User: This minibinder is designed against a KEOPS complex subunit from Ignisphaera. How does it sit?

Target: MRLRLEIEVDVHSEDLCKAILSSIEPDNVTAPQHTKIVCRCENGLLKVEVVSEGPILTFRNTVDDLLEHVAIAWKSIMSVLSKGKQDE

Starting binder: NPSSLLKLLKRAIEIAKKFYEMLLSPRNALAPFKTYRIVIEATDEDGNVYTATERRENGKLVEPKLIEEEFEFEFIPAEEAAALAEAAQ

Structure prediction before any mutation:
């Protein structure tokens, strides 16, 4: 069975998108066998594609891990921007 | 072959349930974002394609579209059910 995930997220800023992308790209290098992960930025849209020929459970775990890292990266970036504003 | 068709229908329902459940975790992860689209697609060895989709715009769910039309299933009256049973003999 072939499995595909496509995600497009509007983060409103190419700079914020690239910050998220840089934060998650090291994890993409360790993708499971039979799985391809492509992440890129396009005009403030974070675009993610995951393609797998492995079991559904492996695909689900890969997607869950990837999206958790996106959420963590976003929260970390927002926290830094908030702290920088306070330190002015 | 009715038996084969019933088996295929049950398999499609099982796969659809698994795909619906697969949207729950991405939905939670993307909750801080107001505008996004998720598409999950599976293709089996026979070439059948199964899809689950969620799209939000400015925090509002736009896919899947909420079905506002009600499907009214007519109850088969007892006399019609009996007639169908007799015809099947």
């Amino acid at each position: 069975m072939r499995l595909r995930l496509e995600i497009e997220v509007d983060v409103h800023s190419e700079d914020l998108c690239k910050a998220i992308l840089s934060s998650i790209e090291p994890d993409n290098v360790t993708a499971p066998q039979h799985t391809k992960i492509v992440c890129r930025c396009e005009n403030g849209l974070l675009k993610v594609e995951v393609v797998s020929e492995g079991p559904i459970l492996t695909f689900r775990n890969t997607v869950d891990d990837l999206l958790e890292h996106v959420a963590i990266a976003w929260k970390s970036i927002m926290s830094v921007l908030s702290k920088g504003k306070q330190d002015e | 072959n009715p038996s084969s068709l019933l088996k295929l229908l049950k398999r499609a329902i099982e796969i659809a349930k698994k795909f619906y459940e697969m949207l729950l975790s991405p939905r939670n992860a993307l909750a801080p974002f107001k505008t996004y689209r998720i598409v999950i697609e599976a293709t089996d060895e026979d070439g059948n394609v199964y899809t689950a989709t969620e799209r939000r715009e400015n925090g509002k769910l736009v896919e899947p579209k909420l079905i506002e039309e009600e499907f009214e299933f007519e109850f088969i009256p007892a006399e019609e059910a009996a007639a169908l049973a007799e015809a099947a003999q």

Advisor: The structures are computed, and the binding outcomes are judged from those models, not measured. The binder's first strand pairs with the target's strand from Arg2 to Asp10. Its first helix lies against the target's helix around Asp64 and Leu67, and loop residue Phe33 nestles among target Val9, Val11, Val70 and Trp74. Each round changes the best binder so far, the parent.

User: Round 1 changes Ala29, touching target Leu67, to Ile, and Val39, backbone-paired with target Glu6, to Phe. Is affinity likely to rise or fall?

Advisor: It is likely to rise, and this becomes the parent. Ile29 also reaches target Glu68, and Phe39 lies against Glu6. Both larger side chains probably bury more surface, though their contributions can't be separated.

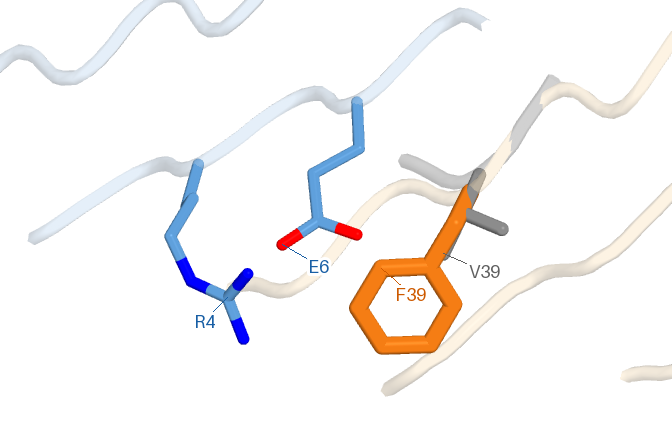
Val39 to Phe beside target Arg4 and Glu6, with the old side chain gray, the new one orange and target residues blue. Only one of the repeated predictions is pictured each time, with dashes for its possible hydrogen bonds; a bond that most other predictions lack is treated as absent in the text.

User: Round 2 changes Phe33, against target Val9, Val11 and Trp74, to Glu, and Glu41, salt-bridged to target Arg4, to Tyr. Is the association less stable?

Advisor: Yes, it is predicted to be far less stable, so the parent stays. No reliable binding position emerges. Putting charge into a greasy patch is a plausible cause, though Tyr41 may contribute.

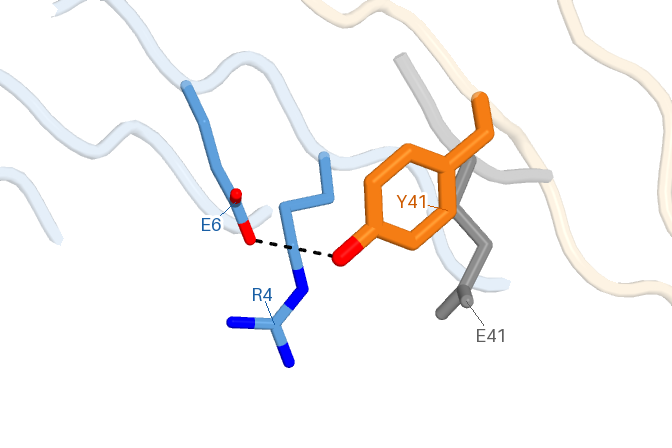
Glu41 to Tyr near target Arg4 and Glu6.

User: Round 3 changes Arg37, salt-bridged to target Glu6 and Glu8, to Glu, and Phe39, against Glu6, to Ile. How would you classify the effect on binding?

Advisor: Decreased, in the prediction. Both keep their backbone hydrogen bonds, but Ile39 loses the side-chain contact and Glu37 sits near target Glu8. Trading attraction for repulsion probably costs something.

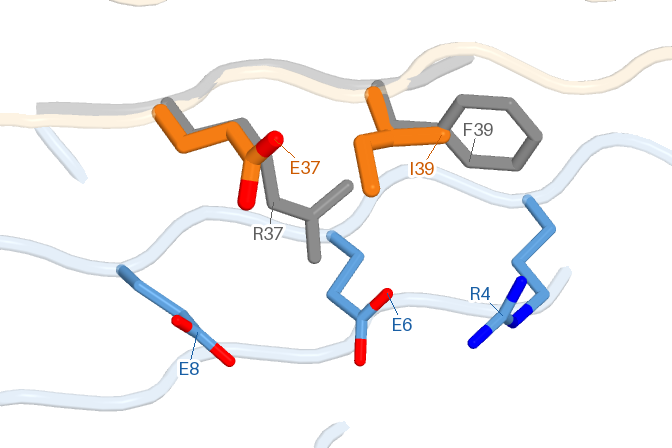
Arg37 to Glu and Phe39 to Ile, with target Arg4, Glu6 and Glu8.

User: Round 4 changes that same Arg37 to Asn, and Ile40, touching target Leu5, to Val. Which binds more strongly, variant or parent?

Advisor: The parent is predicted to. Val40 still meets Leu5, while Asn37 keeps only its backbone bond to target Glu8. The missing salt bridges may matter, as may the smaller Val.

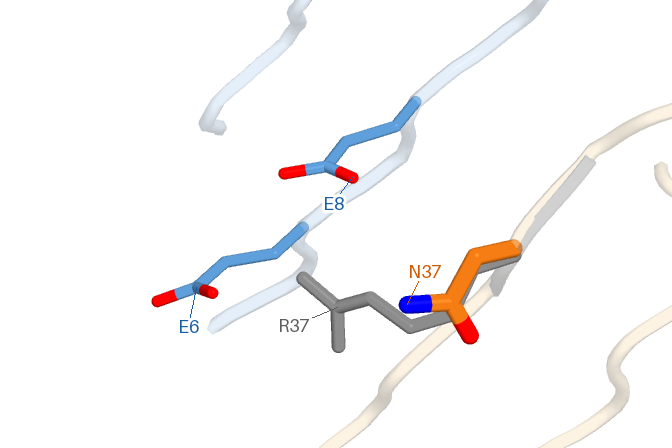
Arg37 to Asn beside target Glu6 and Glu8.

User: Round 5 changes Ile38 to Asn, Phe39 to Arg and Glu45 to Trp. They contact target Ile7, Glu6 and the Met1 backbone, respectively. What happens to affinity?

Advisor: Predicted affinity falls sharply. Asn38 only grazes Ile7, Arg39 forms no salt bridge, and Trp45 trades a hydrogen bond for contact with Met1. A polar residue at 38 probably suits its hydrophobic neighbor poorly.

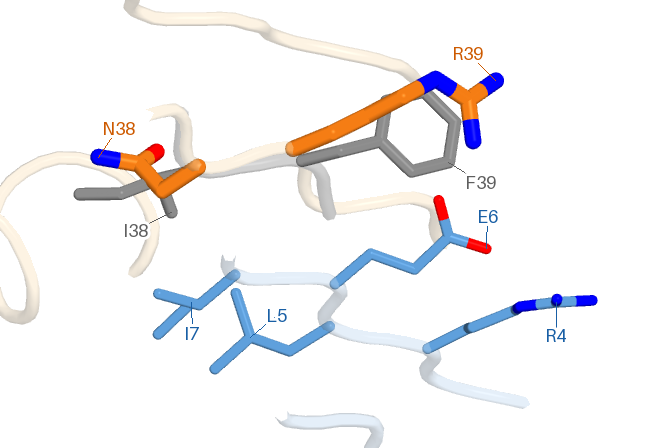
Phe39 to Arg and Ile38 to Asn along target Arg4, Leu5, Glu6 and Ile7.

User: Round 6 changes Ser25, which just brushes target Asp64, to Arg. Briefly, how does that affect binding?

Advisor: It boosts predicted binding and is carried forward. Arg25 rests against Asp64, so the gain from this lone change likely reflects longer reach and complementary charge.

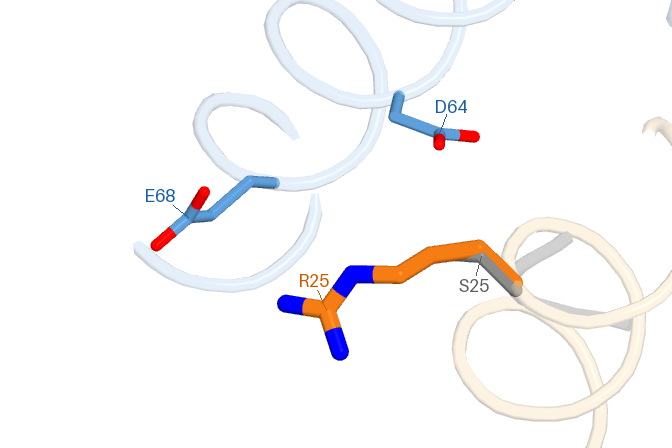
Ser25 to Arg near target Asp64 and Glu68.

User: Round 7 changes Pro26, touching target Leu67, to Phe; Thr35, paired with target Asp10, to Asn; and Arg37, bridging target Glu6 and Glu8, to Glu. Gain or loss?

Advisor: A predicted gain, and all three enter the parent. Phe26 spans target Leu5, Val63, Asp64 and Leu67, while binder Arg25 now salt-bridges Asp64. Asn35 keeps the old contacts, and Glu37 again faces a like charge. The broader packing plausibly outweighs that repulsion, though Phe26 isn't tested alone.

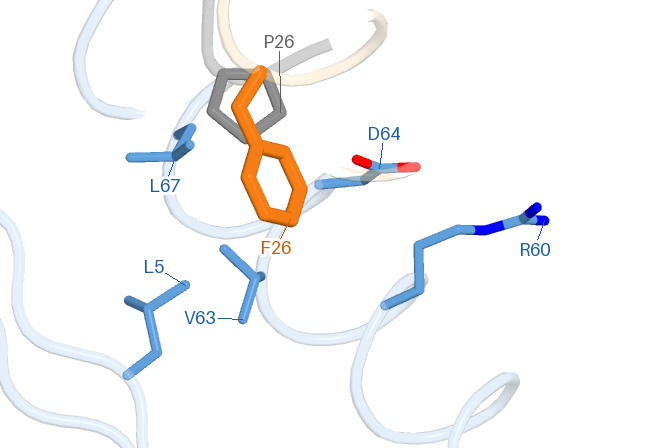
Pro26 to Phe among target Leu5, Arg60, Val63, Asp64 and Leu67.

User: Round 8 changes Ile15 to Ser, Ile29 to Val and Asp44 to Glu. Ile15 touches target Met1, Asp44 skims it, and Ile29 covers target Asp64, Leu67 and Glu68. Does the complex lose stability?

Advisor: Yes, a great deal, according to the model. Ser15 loses Met1, Val29 keeps only Leu67, and Glu44 remains marginal. Shrinking two hydrophobic side chains probably loosens the helix's fit.

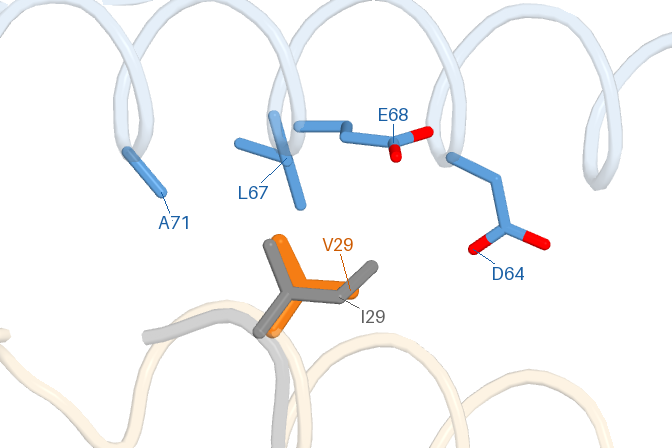
Ile29 to Val beside target Asp64, Leu67, Glu68 and Ala71.

User: Round 9 changes Phe26 to Leu and Leu30 to Ala, both touching target Leu67, and Glu41, bridging target Arg4, to Ile. Is binding increased, decreased or unchanged?

Advisor: Greatly decreased, as computed. Leu26 holds only target Val63 and Leu67, Ala30 loses contact, and Ile41 touches Arg4 without a salt bridge. Thinner packing around Leu67 is a likely cause.

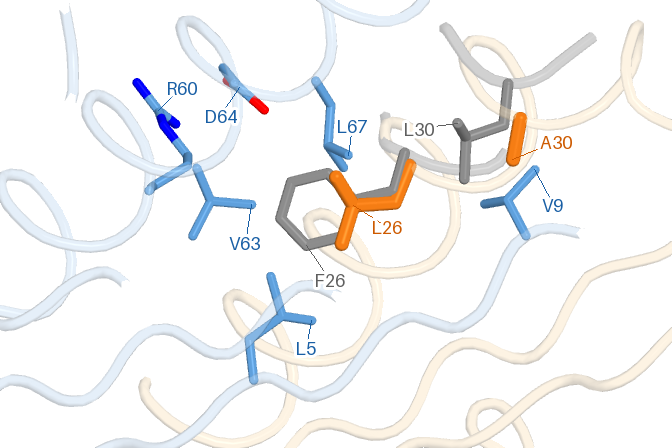
Phe26 to Leu and Leu30 to Ala, with target Leu5, Val9, Val63 and Leu67.

User: Round 10 changes Ala31 to Ser and Pro64 to Leu, neither in steady target contact, and Phe39, now only backbone-paired with target Glu6, to Ile. How does it rank against the parent?

Advisor: They look equivalent in the prediction, so the parent stays. Ile39 keeps the pairing, which needs no particular side chain, and the others stay clear. Binder Glu41 loses its bridge to target Arg4 without evident cost.

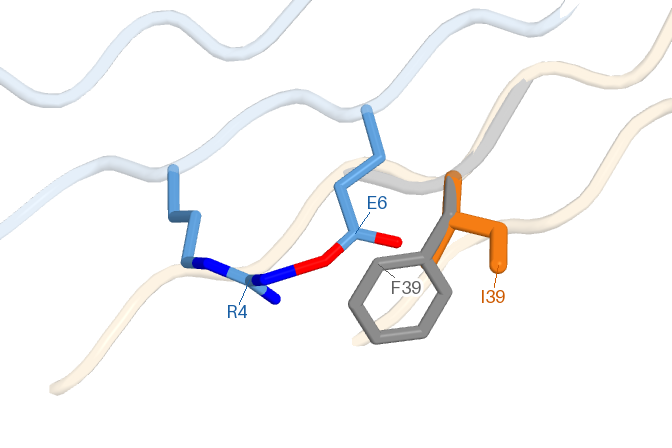
Phe39 to Ile near target Arg4 and Glu6.

User: Round 11 changes Ser3, off the interface, to Glu, and again Phe39, paired with target Glu6, to Ile. What does affinity do?

Advisor: It is expected to hold steady, and neither change is kept. Glu3 makes no lasting contact and the pairing survives, suggesting this parent needs no ring at 39.

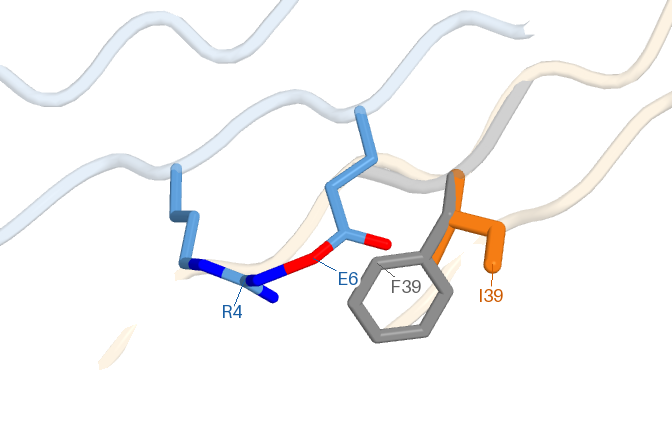
Phe39 to Ile alongside target Arg4 and Glu6.

User: Round 12 changes Ile40, against target Leu5, to Tyr, and Glu41, bridging target Arg4, to Asn. How does binding respond?

Advisor: Predicted binding erodes. Tyr40 reaches target Arg4, Leu5 and Phe59, but binder Met22, Ile38 and Ala42 each lose a contact, and Asn41 keeps only its backbone bond. The bulky ring may push its neighbors out of place.

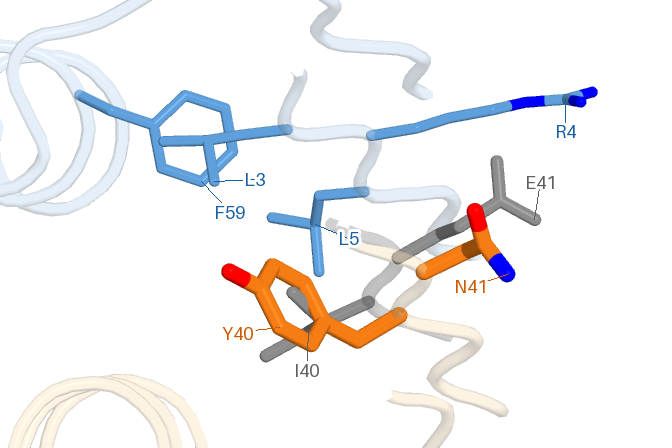
Ile40 to Tyr and Glu41 to Asn, with target Leu3, Arg4, Leu5 and Phe59.

User: Round 13 changes Phe39, paired with target Glu6, to Ile, plus binder Glu54 to Tyr and Glu68 to Val, both off the interface. Is it likely to gain or lose affinity?

Advisor: Likely to lose it. Ile39 stays paired and the others remain out of contact. Binder Glu41 lets go of target Arg4, but that was harmless in round 10, so the contacts don't explain this result.

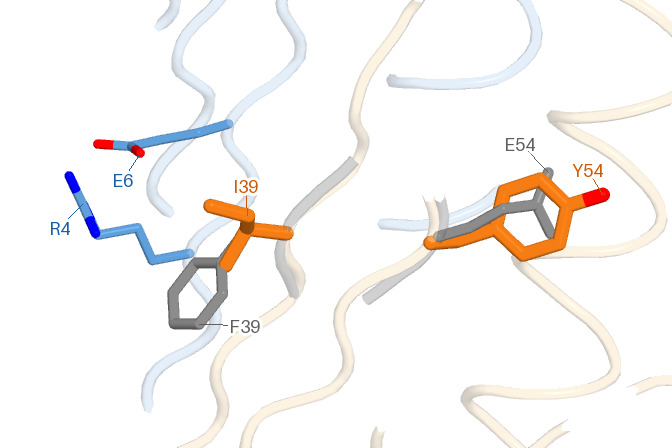
Phe39 to Ile and Glu54 to Tyr, with target Arg4 and Glu6.

User: Round 14 changes Leu30 to Tyr, Glu37 to Gln and Ala42 to Glu. They meet target Leu67, Glu8 and Met1, respectively. Is the association destabilized?

Advisor: Yes, severely, in the prediction. The model can't place the binder with confidence. Bulk at 30 or charge at 42 could disrupt hydrophobic contacts, but that is conjecture.

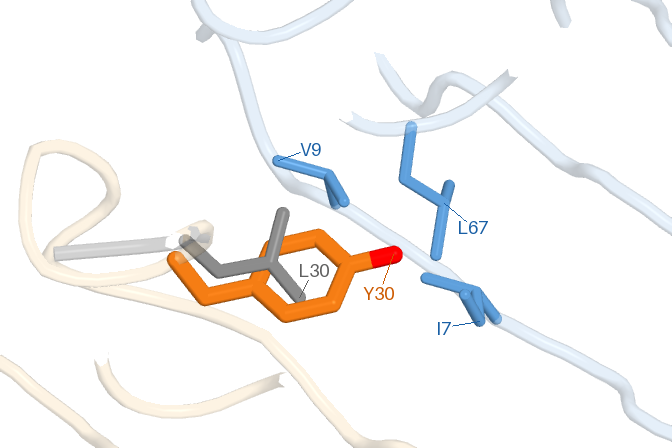
Leu30 to Tyr near target Ile7, Val9 and Leu67.

User: Round 15 changes Ile13, which has no steady target contact, to Val. How would you classify that?

Advisor: Predicted binding is unchanged, and the parent stays. Val13 is also off the interface, where a small trim presumably matters little.

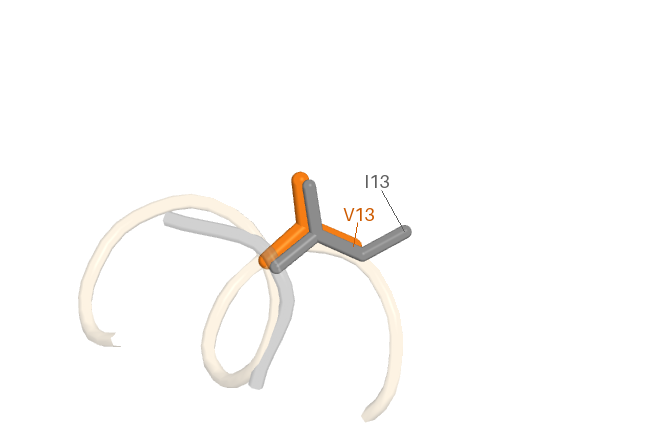
Ile13 to Val, with no target residue close enough to draw.

User: Round 16 changes Leu30 to Trp, Glu41 to Asp and Ala42 to Met. They contact target Leu67, Arg4 and Met1, respectively. Is the variant or the parent stronger?

Advisor: The parent, by a wide predicted margin. Trp30 adds target Ile7 and Val9, Asp41 bridges Arg2 and Arg4, and Met42 adds Leu3 and Ile56. Yet binder Ile15, Met22 and Phe33 each lose a contact, so the extra bulk may disturb the overall fit.

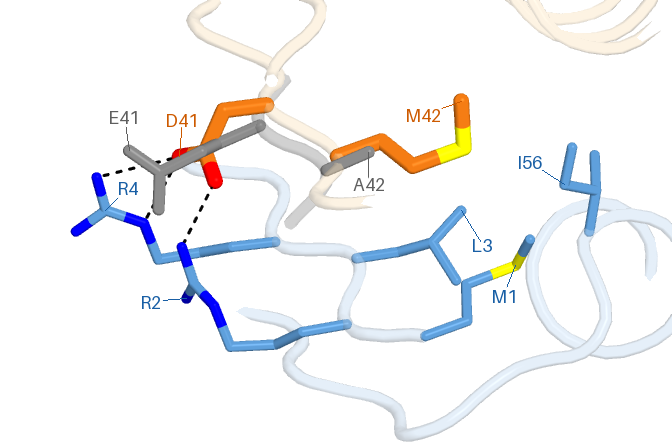
Glu41 to Asp and Ala42 to Met, with target Met1, Arg2, Leu3, Arg4 and Ile56.

User: Round 17 changes Ile38 to Leu, Ile40 to Lys and Glu41 to Tyr. Their target partners are Ile7, Leu5 and Arg4. Where does affinity go?

Advisor: Far down, as modelled, with no dependable arrangement of the complex. Lys40 would put charge against hydrophobic Leu5, although Tyr41 is also suspect, having appeared in round 2.

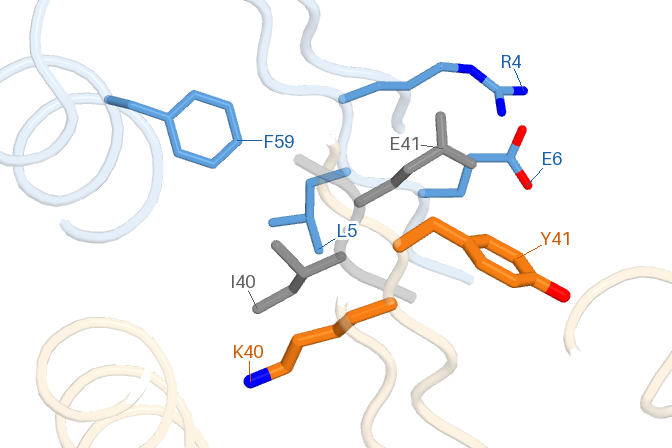
Glu41 to Tyr and Ile40 to Lys near target Arg4, Leu5, Glu6 and Phe59.

User: Round 18 changes Phe33, among target Val9, Val11, Val70 and Trp74, to Leu, and Glu41, bridging target Arg4, to Gln. What is the effect, in brief?

Advisor: It leaves predicted binding about as is, and the parent stays. Leu33 retains Val9 and Trp74, while Gln41 keeps just the backbone bond. A smaller hydrophobic residue apparently suffices at 33, and the salt bridge looks dispensable.

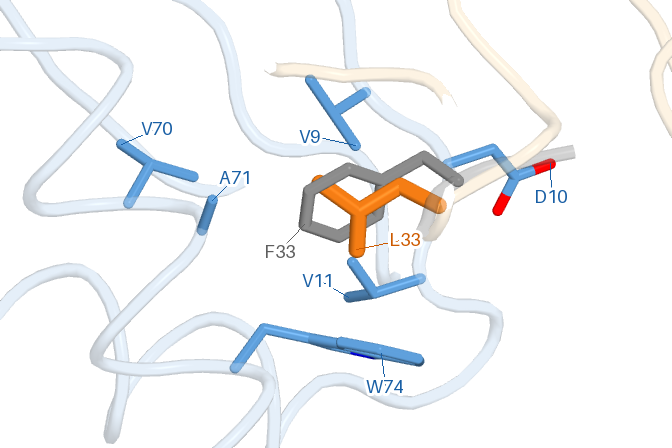
Phe33 to Leu, with target Val9, Val11, Val70 and Trp74.

User: Round 19 changes Arg25, against target Arg60 and Asp64, to Ser; Asn35, paired with target Asp10, to Thr; and Phe39, paired with target Glu6, to Val. Gain or loss?

Advisor: Likely neither; affinity probably holds, and the parent stays. Ser25 hydrogen-bonds to Asp64 and both backbone pairings persist. Arg25 may matter less once Phe26 is present, perhaps because its salt bridge comes with repulsion from Arg60.

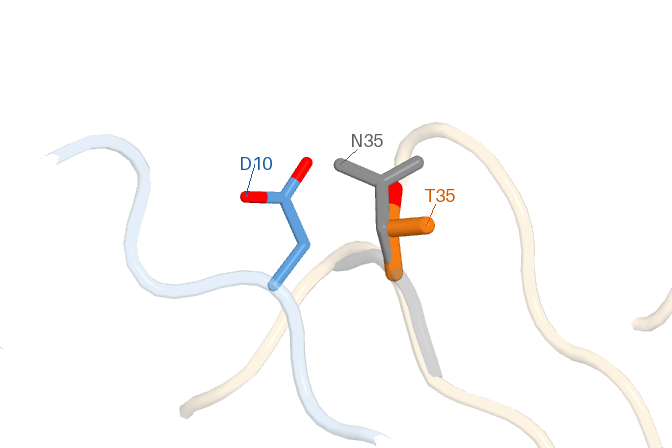
Asn35 to Thr beside target Asp10.

User: Which design is best overall?

Advisor: The round 7 design, carrying Arg25, Phe26, Ile29, Asn35, Glu37 and Phe39. It is predicted to bind far better than the start, with a confidently modelled interface.

Final binder: NPSSLLKLLKRAIEIAKKFYEMLLRFRNILAPFKNYEIFIEATDEDGNVYTATERRENGKLVEPKLIEEEFEFEFIPAEEAAALAEAAQ

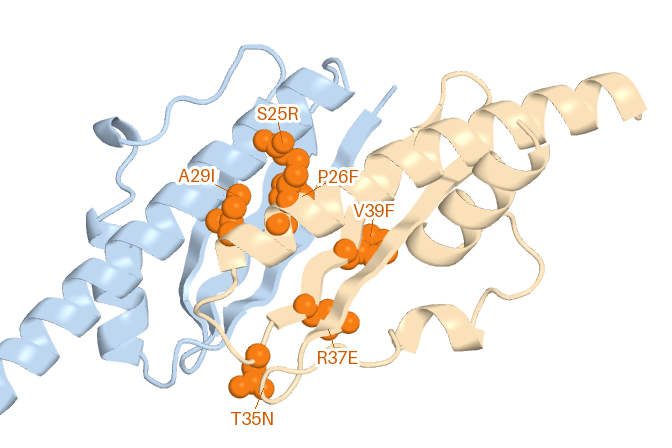
The final complex, with the target pale blue, the binder pale orange and side chains that differ from the start as orange spheres.

User: What does this target want from a binder?

Advisor: The predictions favor a strand paired with target Arg2 through Asp10, backed by close hydrophobic packing. On the binder's helix, they favor Phe26, Ile29 and Leu30 around target Leu67, Met22 against target Phe59, and Ile15 against target Met1. Position 33 suits Phe or Leu beside target Trp74. On the strand, they favor Ile38 and Ile40 against target Ile7 and Leu5, and a small Ala42.

Positions 35 and 39 are more forgiving, and the salt bridges from 25, 37 and 41 appear helpful at most, not essential. Avoid polar or charged residues at the hydrophobic positions, smaller ones at 26, 29 and 30, bulkier ones at 30, 40 and 42, and Tyr at 41. Those warnings come from combined changes, so blame for any single residue remains an inference.